Target, a protein tyrosine phosphatase from Acinetobacter sp. ANC 4558: MLNDLRIALLLMSLSIFNIACADVHVERPIEWGTLIHKTNNFYRVSSSVYRSKQPSKEFIPLLKQHNIDIILNLRVSNKDKILFKDLPFQLKHVPIRTYAMSKENLLDVMKVIQDAHQQNKNVLIHCYHGSDRTGATIAMYRIIFENWSTENALHEMKTGGYGFHPIWSNLEKLFSPKNIKWIQQELSNPST

Starting design, a 63-residue minibinder: MLSDADRARLRIVREESRGGDDIKSRDDLEAVLRMIAALSGGVSVAELLRAYRRLRREARRRR

The two are predicted to dock like this:
């Protein structure tokens, strides 16, 4: 027969579990990006792909700590050229206006990621906020390289806590089956 | 008459133009305002532009 102390401890542990479950209102799926540093909107997306807002000089030590090799800038401005001068980062620049982001832009950034994978290099992908252009890029990365459904990739983009802005209705339209197939075909083409 | 949603959208546009380089020209701004007008279903680009200009004037006065 359990004594009153054992029963009380069991009931308290059940109460703690219930309170903890109620407090976990928004649970992130395990496969979504893992937060590294909130202020920089810095997440690990996969073993070799990372995302953030526009880096600052103060962010450089954290980028080195995570063994970032390639910095892919999606902004029209190229502040990275000055910021990372004489540092051991390979700089890639695909300038994108958010309202005019195109399937050709997505193909260009998928080629950078594909080349990085072939070299076993870690890639940081960023725009200004790290939310919208970066989010669309990561969503296509999930589909092309990780075989996610379009629904799941767009769900991560919009609700993963990265700060996606719903006014960019053009971004979701990029994810038609036709556009995805075209990107897959172009990535397989050795002459591009 | 602008909805609360349209006002929130205009604040996002201002944030994007202040901190980034995506919205630098009149053409950039008008393209984004056309997207907002399509979302709202009843507000013209001209109405949004007037409201945006008012929002910017108010922000300057508070500095």
């Amino acid at each position: 027969m359990l004594n009153d102390l054992r029963i009380a401890l069991l009931l308290m542990s059940l109460s703690i579990f219930n309170i903890a479950c109620a407090d976990v209102h928004v649970e992130r799926p395990i496969e979504w990006g893992t937060l590294i540093h909130k202020t920089n909107n810095f997440y690990r997306v996969s073993s070799s792909v990372y995302r953030s807002k526009q880096p600052s000089k103060e962010f450089i030590p954290l980028l080195k700590q995570h063994n970032i090799d390639i910095i892919l800038n999606l902004r029209v401005s190229n502040k990275d050229k000055i910021l990372f001068k004489d540092l051991p980062f390979q700089l890639k620049h695909v300038p994108i206006r958010t309202y005019a982001m195109s399937k050709e832009n997505l193909l260009d950034v998928m080629k950078v990621i594909q080349d990085a994978h072939q070299q076993n290099k870690n890639v940081l992908i960023h725009c200004y906020h790290g939310s919208d252009r970066t989010g669309a890029t990561i969503a296509m990365y999930r589909i092309i390289f990780e075989n996610w459904s379009t629904e799941n990739a767009l769900h991560e983009m919009k609700t993963g806590g990265y700060g996606f802005h719903p006014i960019w209705s053009n971004l979701e339209k990029l994810f038609s089956p036709k556009n995805i197939k075209w990107i897959q075909q172009e990535l397989s083409n050795p002459s591009t | 008459m602008l909805s609360d949603a349209d006002r929130a959208r205009l604040r996002i546009v201002r944030e994007e133009s202040r901190g980034g380089d995506d919205i630098k020209s009149r053409d950039d701004l008008e393209a984004v305002l056309r997207m907002i007008a399509a979302l709202s279903g009843g507000v013209s680009v001209a109405e949004l532009l007037r409201a945006y200009r008012r929002l910017r004037r108010e922000a300057r006065r508070r500095r």

The target site consisted mostly of loops, with a basic patch (Arg75, Arg97, Arg133) and an aromatic and aliphatic surface (Tyr99, His165, Ile167, Trp168). The binder met it with two helices and their connecting loop, whose Asp21 and Asp22 paired with target Arg75 and Arg133, respectively. All structures and binding changes described here were computed by structure prediction, not measured in the lab.

## Trial 1: positions 2 and 22

p.Leu2Val/p.Asp22Ser was computed to be favorable and became the reference, the best design so far. Binder position 2 made no lasting contact either way. Ser22 lay against target Arg97, giving up the aspartate's bonds to Thr98 and Arg133, while binder Asp21 gained a salt bridge to Arg133. One acid may have sufficed for this part of the basic patch.

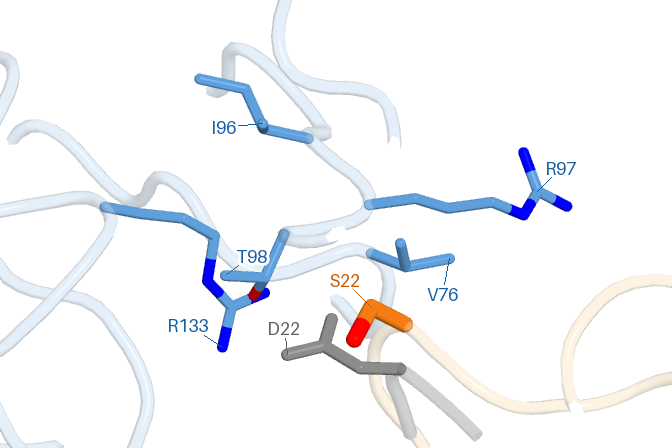
p.Asp22Ser near target Arg97, Thr98 and Arg133, with the old side chain gray, the new one orange and target residues blue. Only one of the repeated predictions is pictured each time, with dashes for its possible hydrogen bonds; the text follows the consensus of the predictions, so the two can differ.

## Trial 2: positions 19 and 22

The pair p.Gly19Gln/p.Ser22Trp was computed to be unfavorable. Trp22 spread across target Val76, Arg97, Thr98, Tyr99 and Trp168. Gln19 hydrogen-bonded to target Tyr128 but lost the glycine's backbone bond to Arg75. Broader contact did not mean better predicted binding, perhaps because the loop was strained.

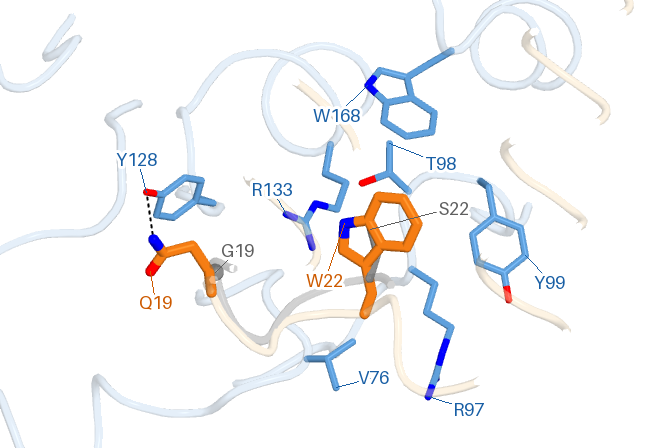
p.Ser22Trp and p.Gly19Gln with target Arg97, Tyr99, Tyr128 and Trp168.

## Trial 3: positions 16 and 36

p.Glu16Ser/p.Ile36Val came out as strongly unfavorable, and the binder could not be placed reliably. In the reference, Glu16 lay close to the like-charged target Asp132, but paired with Arg133 and rested against Trp168, while Ile36 touched Ile167. A short, neutral serine probably could not replace the glutamate, although the two changes were not separated.

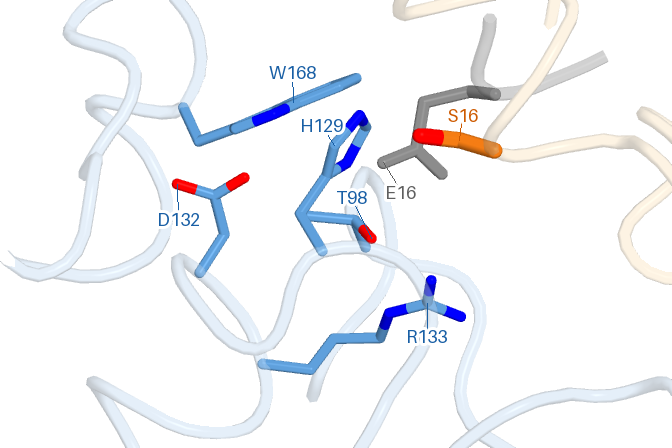
p.Glu16Ser near target Asp132, Arg133 and Trp168.

## Trial 4: positions 19 and 22

For p.Gly19Asn/p.Ser22Thr, the computed effect was about neutral, and the reference stayed. Asn19 exchanged the backbone bond to target Arg75 for contact with Tyr128. Thr22 hydrogen-bonded to target Thr98, while binder Glu16 lost its salt bridge. Gains and losses may have cancelled, with threonine serving as another small hydroxyl side chain.

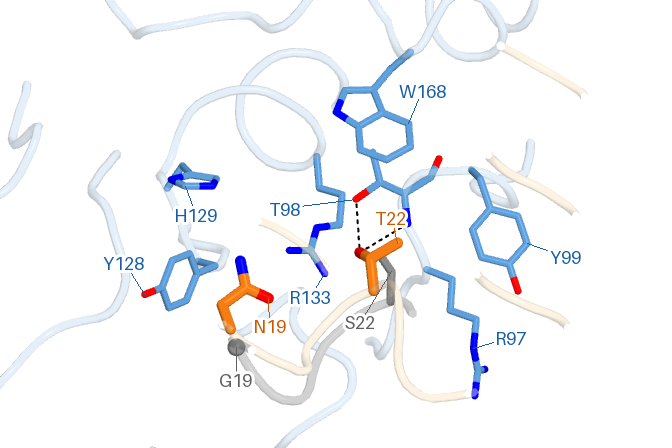
p.Ser22Thr and p.Gly19Asn with target Arg97, Thr98, Tyr99 and Tyr128.

## Trial 5: positions 19 and 24

p.Gly19Asn/p.Lys24Phe was computed to be highly unfavorable, leaving no trustworthy binding arrangement. Lys24 had only grazed target Val76. Since Asn19 had been tolerated beside Thr22, suspicion fell on the aromatic Phe24, though Asn19 might have depended on that threonine.

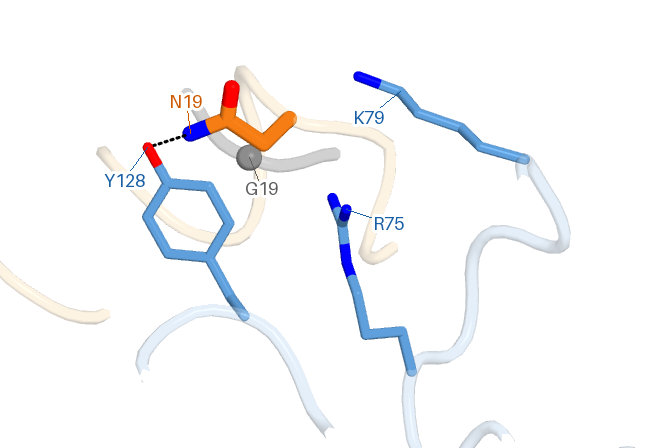
p.Gly19Asn near target Arg75, Lys79 and Tyr128.

## Trial 6: positions 21 and 22

With p.Asp21Trp/p.Ser22Val, the prediction was strongly unfavorable and the binder's position became uncertain. Asp21 had bridged target Arg75 and Arg133 and bonded to the Val76 backbone. Tryptophan lacks the charge for that role, and valine removed the hydroxyl at position 22, so the loop probably suited its polar surroundings poorly.

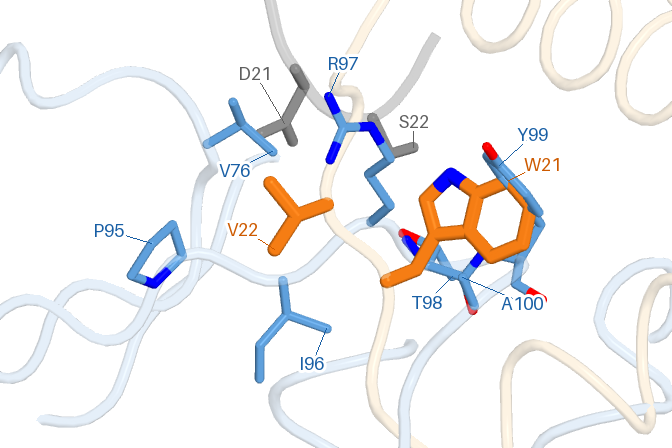
p.Asp21Trp and p.Ser22Val laid onto the earlier design's pose, near target Val76, Arg97 and Thr98.

## Trial 7: positions 5 and 16

p.Ala5Glu/p.Glu16Gln was computed to be unfavorable. Binder position 5 stayed clear of the target. Gln16 kept the contact with target Trp168 but lost the salt bridge to Arg133. Because the amide has nearly the same shape as the acid, the result suggested that negative charge helped here, despite nearby Asp132.

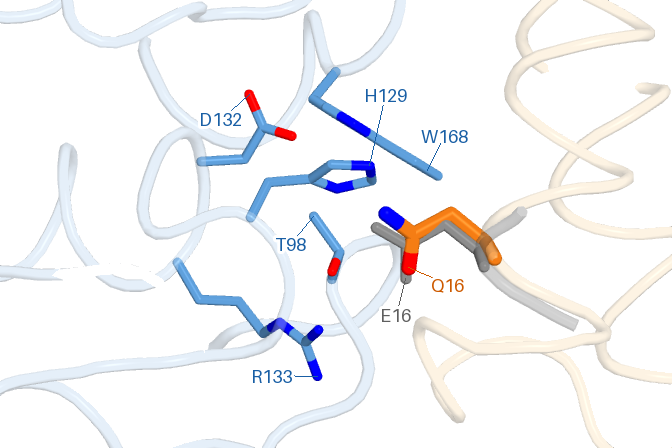
p.Glu16Gln beside target Asp132, Arg133 and Trp168.

## Trial 8: positions 22 and 35

The changes p.Ser22Glu/p.Met35Glu had an unfavorable computed effect. Glu22 touched target Val76 instead of Arg97. Met35 had lain across target Tyr99, Trp168 and Asn170, whereas Glu35 reached only Tyr99. The binder shifted, and its Arg9 met Ile167 and Trp168. A charge probably suited this aromatic surface less well than methionine did.

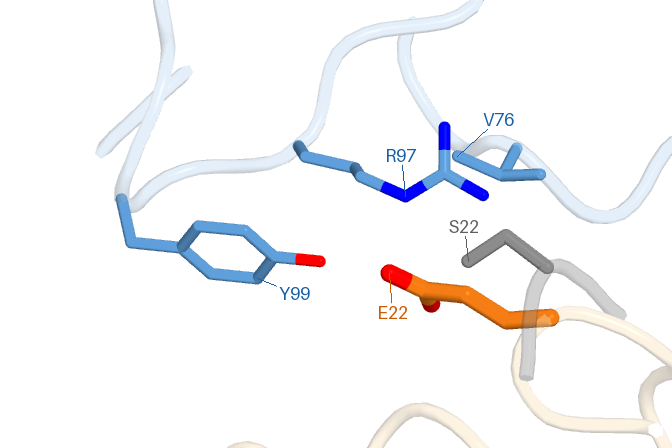
p.Ser22Glu near target Val76, Arg97 and Tyr99, with the old binder laid onto the new pose.

## Trial 9: positions 15 and 22

p.Glu15Met/p.Ser22Ala was computed to be very unfavorable, with no dependable model of the complex. Glu15 had just brushed target Tyr128 and His129, and Ser22 had leaned on Arg97. An acid and a hydroxyl were lost together, but those modest contacts did not explain so large a drop.

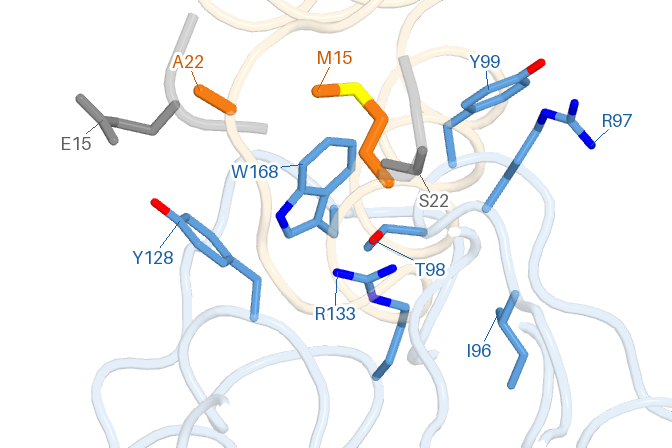
p.Ser22Ala and p.Glu15Met laid onto the earlier design's pose, near target Arg97, Thr98 and Tyr128.

## Trial 10: positions 12, 35 and 39

The computation rated p.Ile12Val/p.Met35Trp/p.Leu39Ser unfavorable. Val12 kept its contacts with target His165 and Ile167 and added Trp168. Trp35 gained Ile167 but left Tyr99, and Ser39 lost the leucine's contact with Ile167. The rigid ring may have fitted less well than flexible methionine, or serine may have been too short.

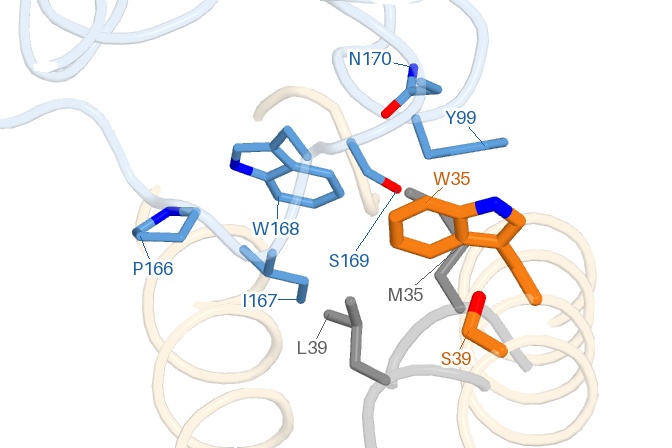
p.Met35Trp and p.Leu39Ser with target Tyr99, Ile167, Trp168 and Asn170.

## Trial 11: positions 15 and 21

p.Glu15Phe/p.Asp21Glu was strongly unfavorable by computation, and no convincing placement emerged. Glu21 retained the charge, but its extra methylene may have misaligned the bonds to target Arg75, Arg133 and Val76. Alternatively, the cause lay at position 15, where a hydrophobic replacement again accompanied a large loss.

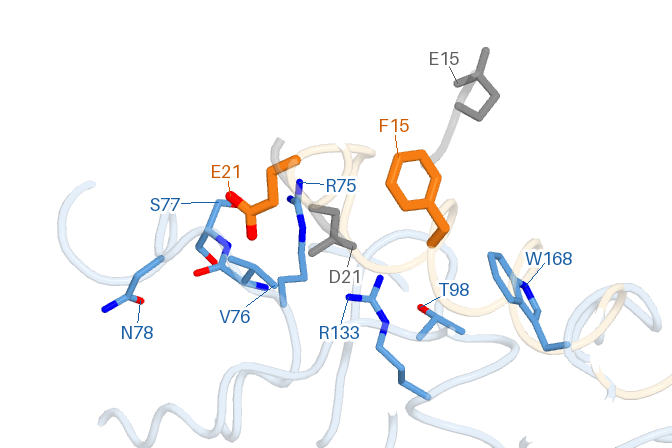
p.Asp21Glu and p.Glu15Phe laid onto the earlier design's pose, near target Arg75, Val76 and Arg133.

## Trial 12: positions 24 and 39

p.Lys24Gln/p.Leu39Gln was computed to be favorable and became the reference. Gln24 hydrogen-bonded to target Arg97 and removed a positive charge near the basic patch. Where Leu39 had simply rested against target Ile167, Gln39 bonded to its backbone and to Ser169. Both amides found polar partners, so either could have contributed.

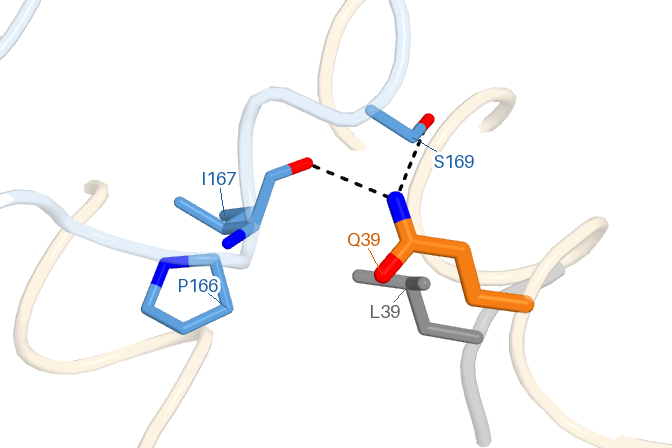
p.Leu39Gln beside target Pro166, Ile167 and Ser169.

## Trial 13: positions 32 and 36

A strongly unfavorable effect was computed for p.Val32Leu/p.Ile36Met. Both residues kept their target partners, Tyr99 and Trp168 for position 32 and Ile167 for position 36. However, binder Ser22 lost a hydrogen bond that it made to Arg133 in the reference. The longer side chains may have crowded the interface, though the contacts hardly accounted for the size of the loss.

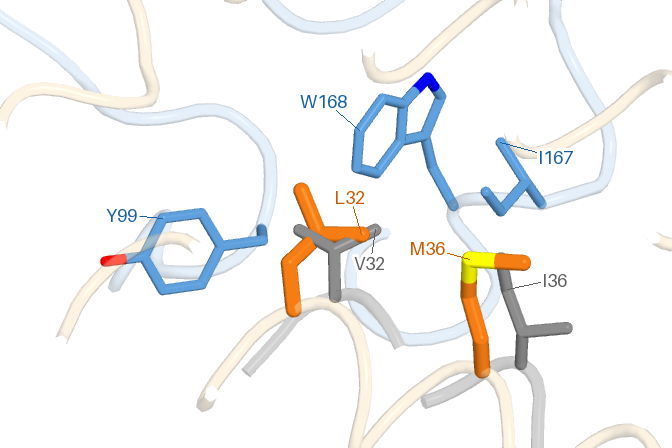
p.Val32Leu and p.Ile36Met against target Tyr99, Ile167 and Trp168.

## Trial 14: positions 22, 24 and 32

p.Ser22Glu/p.Gln24Gly/p.Val32Ala was computed to be highly unfavorable. Glu22 lost the serine's hydrogen bonds to target Thr98 and Arg133, and Gly24 could not replace the bond to Arg97. Ala32 left Tyr99 and scarcely reached Trp168. Polar and hydrophobic contacts thinned together, so no single change could be blamed.

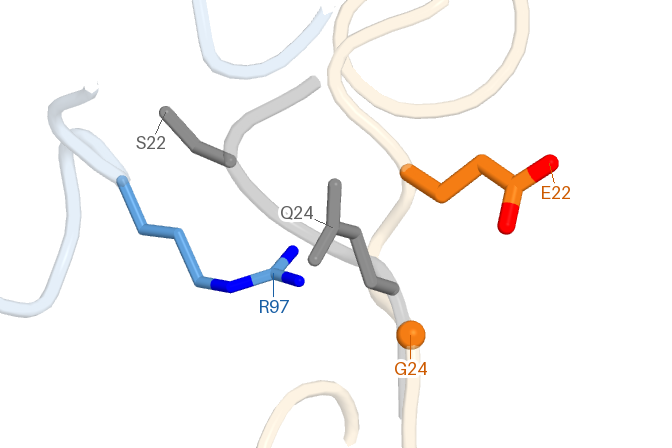
p.Ser22Glu and p.Gln24Gly near target Arg97, with the old binder laid onto the new pose.

## Trial 15: positions 12, 25 and 36

The combination p.Ile12Val/p.Ser25Thr/p.Ile36Val was computed to be favorable and was carried forward. Val12 again added target Trp168 to its contacts, Val36 stayed against Ile167, and position 25 remained off the interface. Binder Gln39 lost its bond to Ser169. The smaller valines may have let the helices sit more snugly. Their presence here also suggested that the accompanying changes caused the losses in trials 3 and 10.

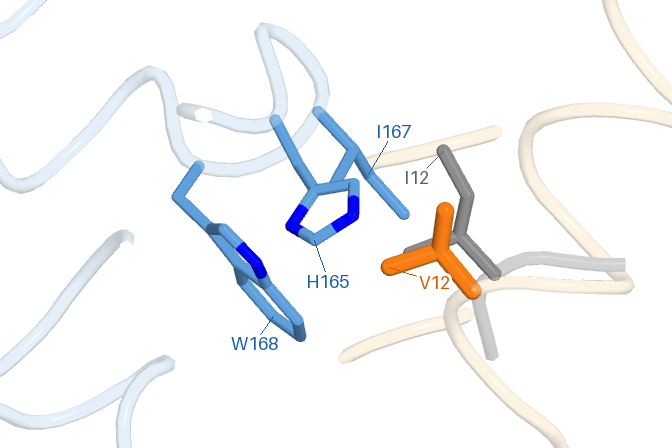
p.Ile12Val against target His165, Ile167 and Trp168.

## Trial 16: positions 21, 35 and 39

p.Asp21Asn/p.Met35Val/p.Gln39Arg gave a strongly unfavorable prediction. Asn21 hydrogen-bonded to target Arg75 but lost both salt bridges. Val35 gave up all three of the methionine's contacts and only skimmed Ile167. Arg39 bonded to target Ser169 and the Pro166 backbone, which apparently could not offset the losses.

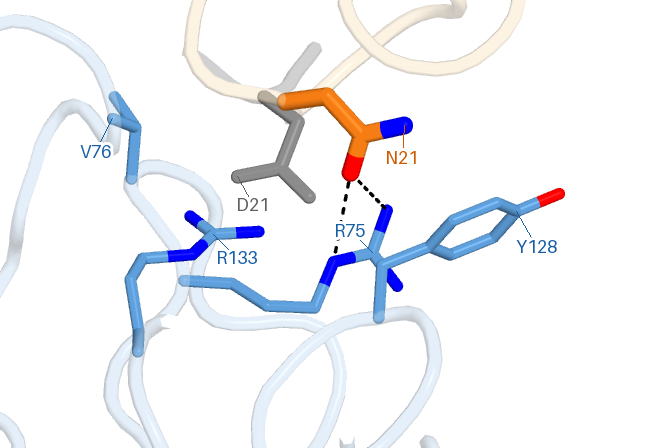
p.Asp21Asn near target Arg75, Val76, Tyr128 and Arg133.

## What the target wants

The best design came from trial 15 and combined the changes of trials 1, 12 and 15. Its predicted binding was far better than that of the start, with a confidently modelled interface.

Final design: MVSDADRARLRVVREESRGGDSIQTRDDLEAVLRMVAAQSGGVSVAELLRAYRRLRREARRRR

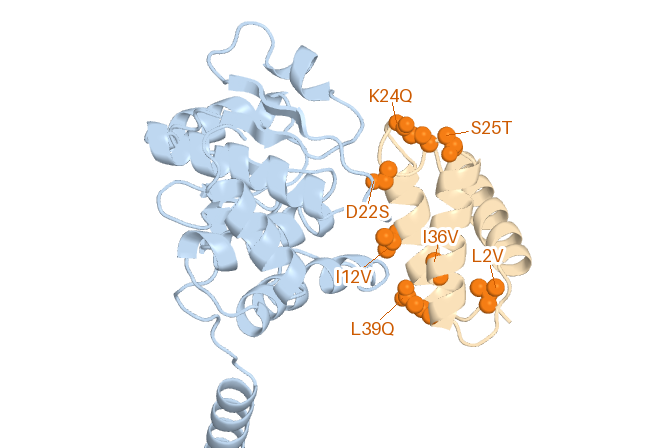
The final complex, with the target pale blue, the binder pale orange and side chains that differ from the start as orange spheres.

At the basic patch, the predictions favored acids at binder positions 16 and 21: Glu16 for target Arg133, and Asp21 for both Arg75 and Arg133. Binder Asp28, never varied, paired with Arg97. The loop did best with a small hydroxyl residue at 22, facing target Thr98, and a neutral amide at 24, facing Arg97.

On the surface formed by target Tyr99, Ile167 and Trp168, the predictions favored compact valines at binder positions 12, 32 and 36, a flexible methionine at 35, and a glutamine at 39 reaching the Ile167 backbone.

They argued against aromatic bulk in the loop, hydrophobic residues at 15, and replacing Glu16, Asp21, Val32 or Met35. Since changes always came in groups, each of these preferences remained an inference.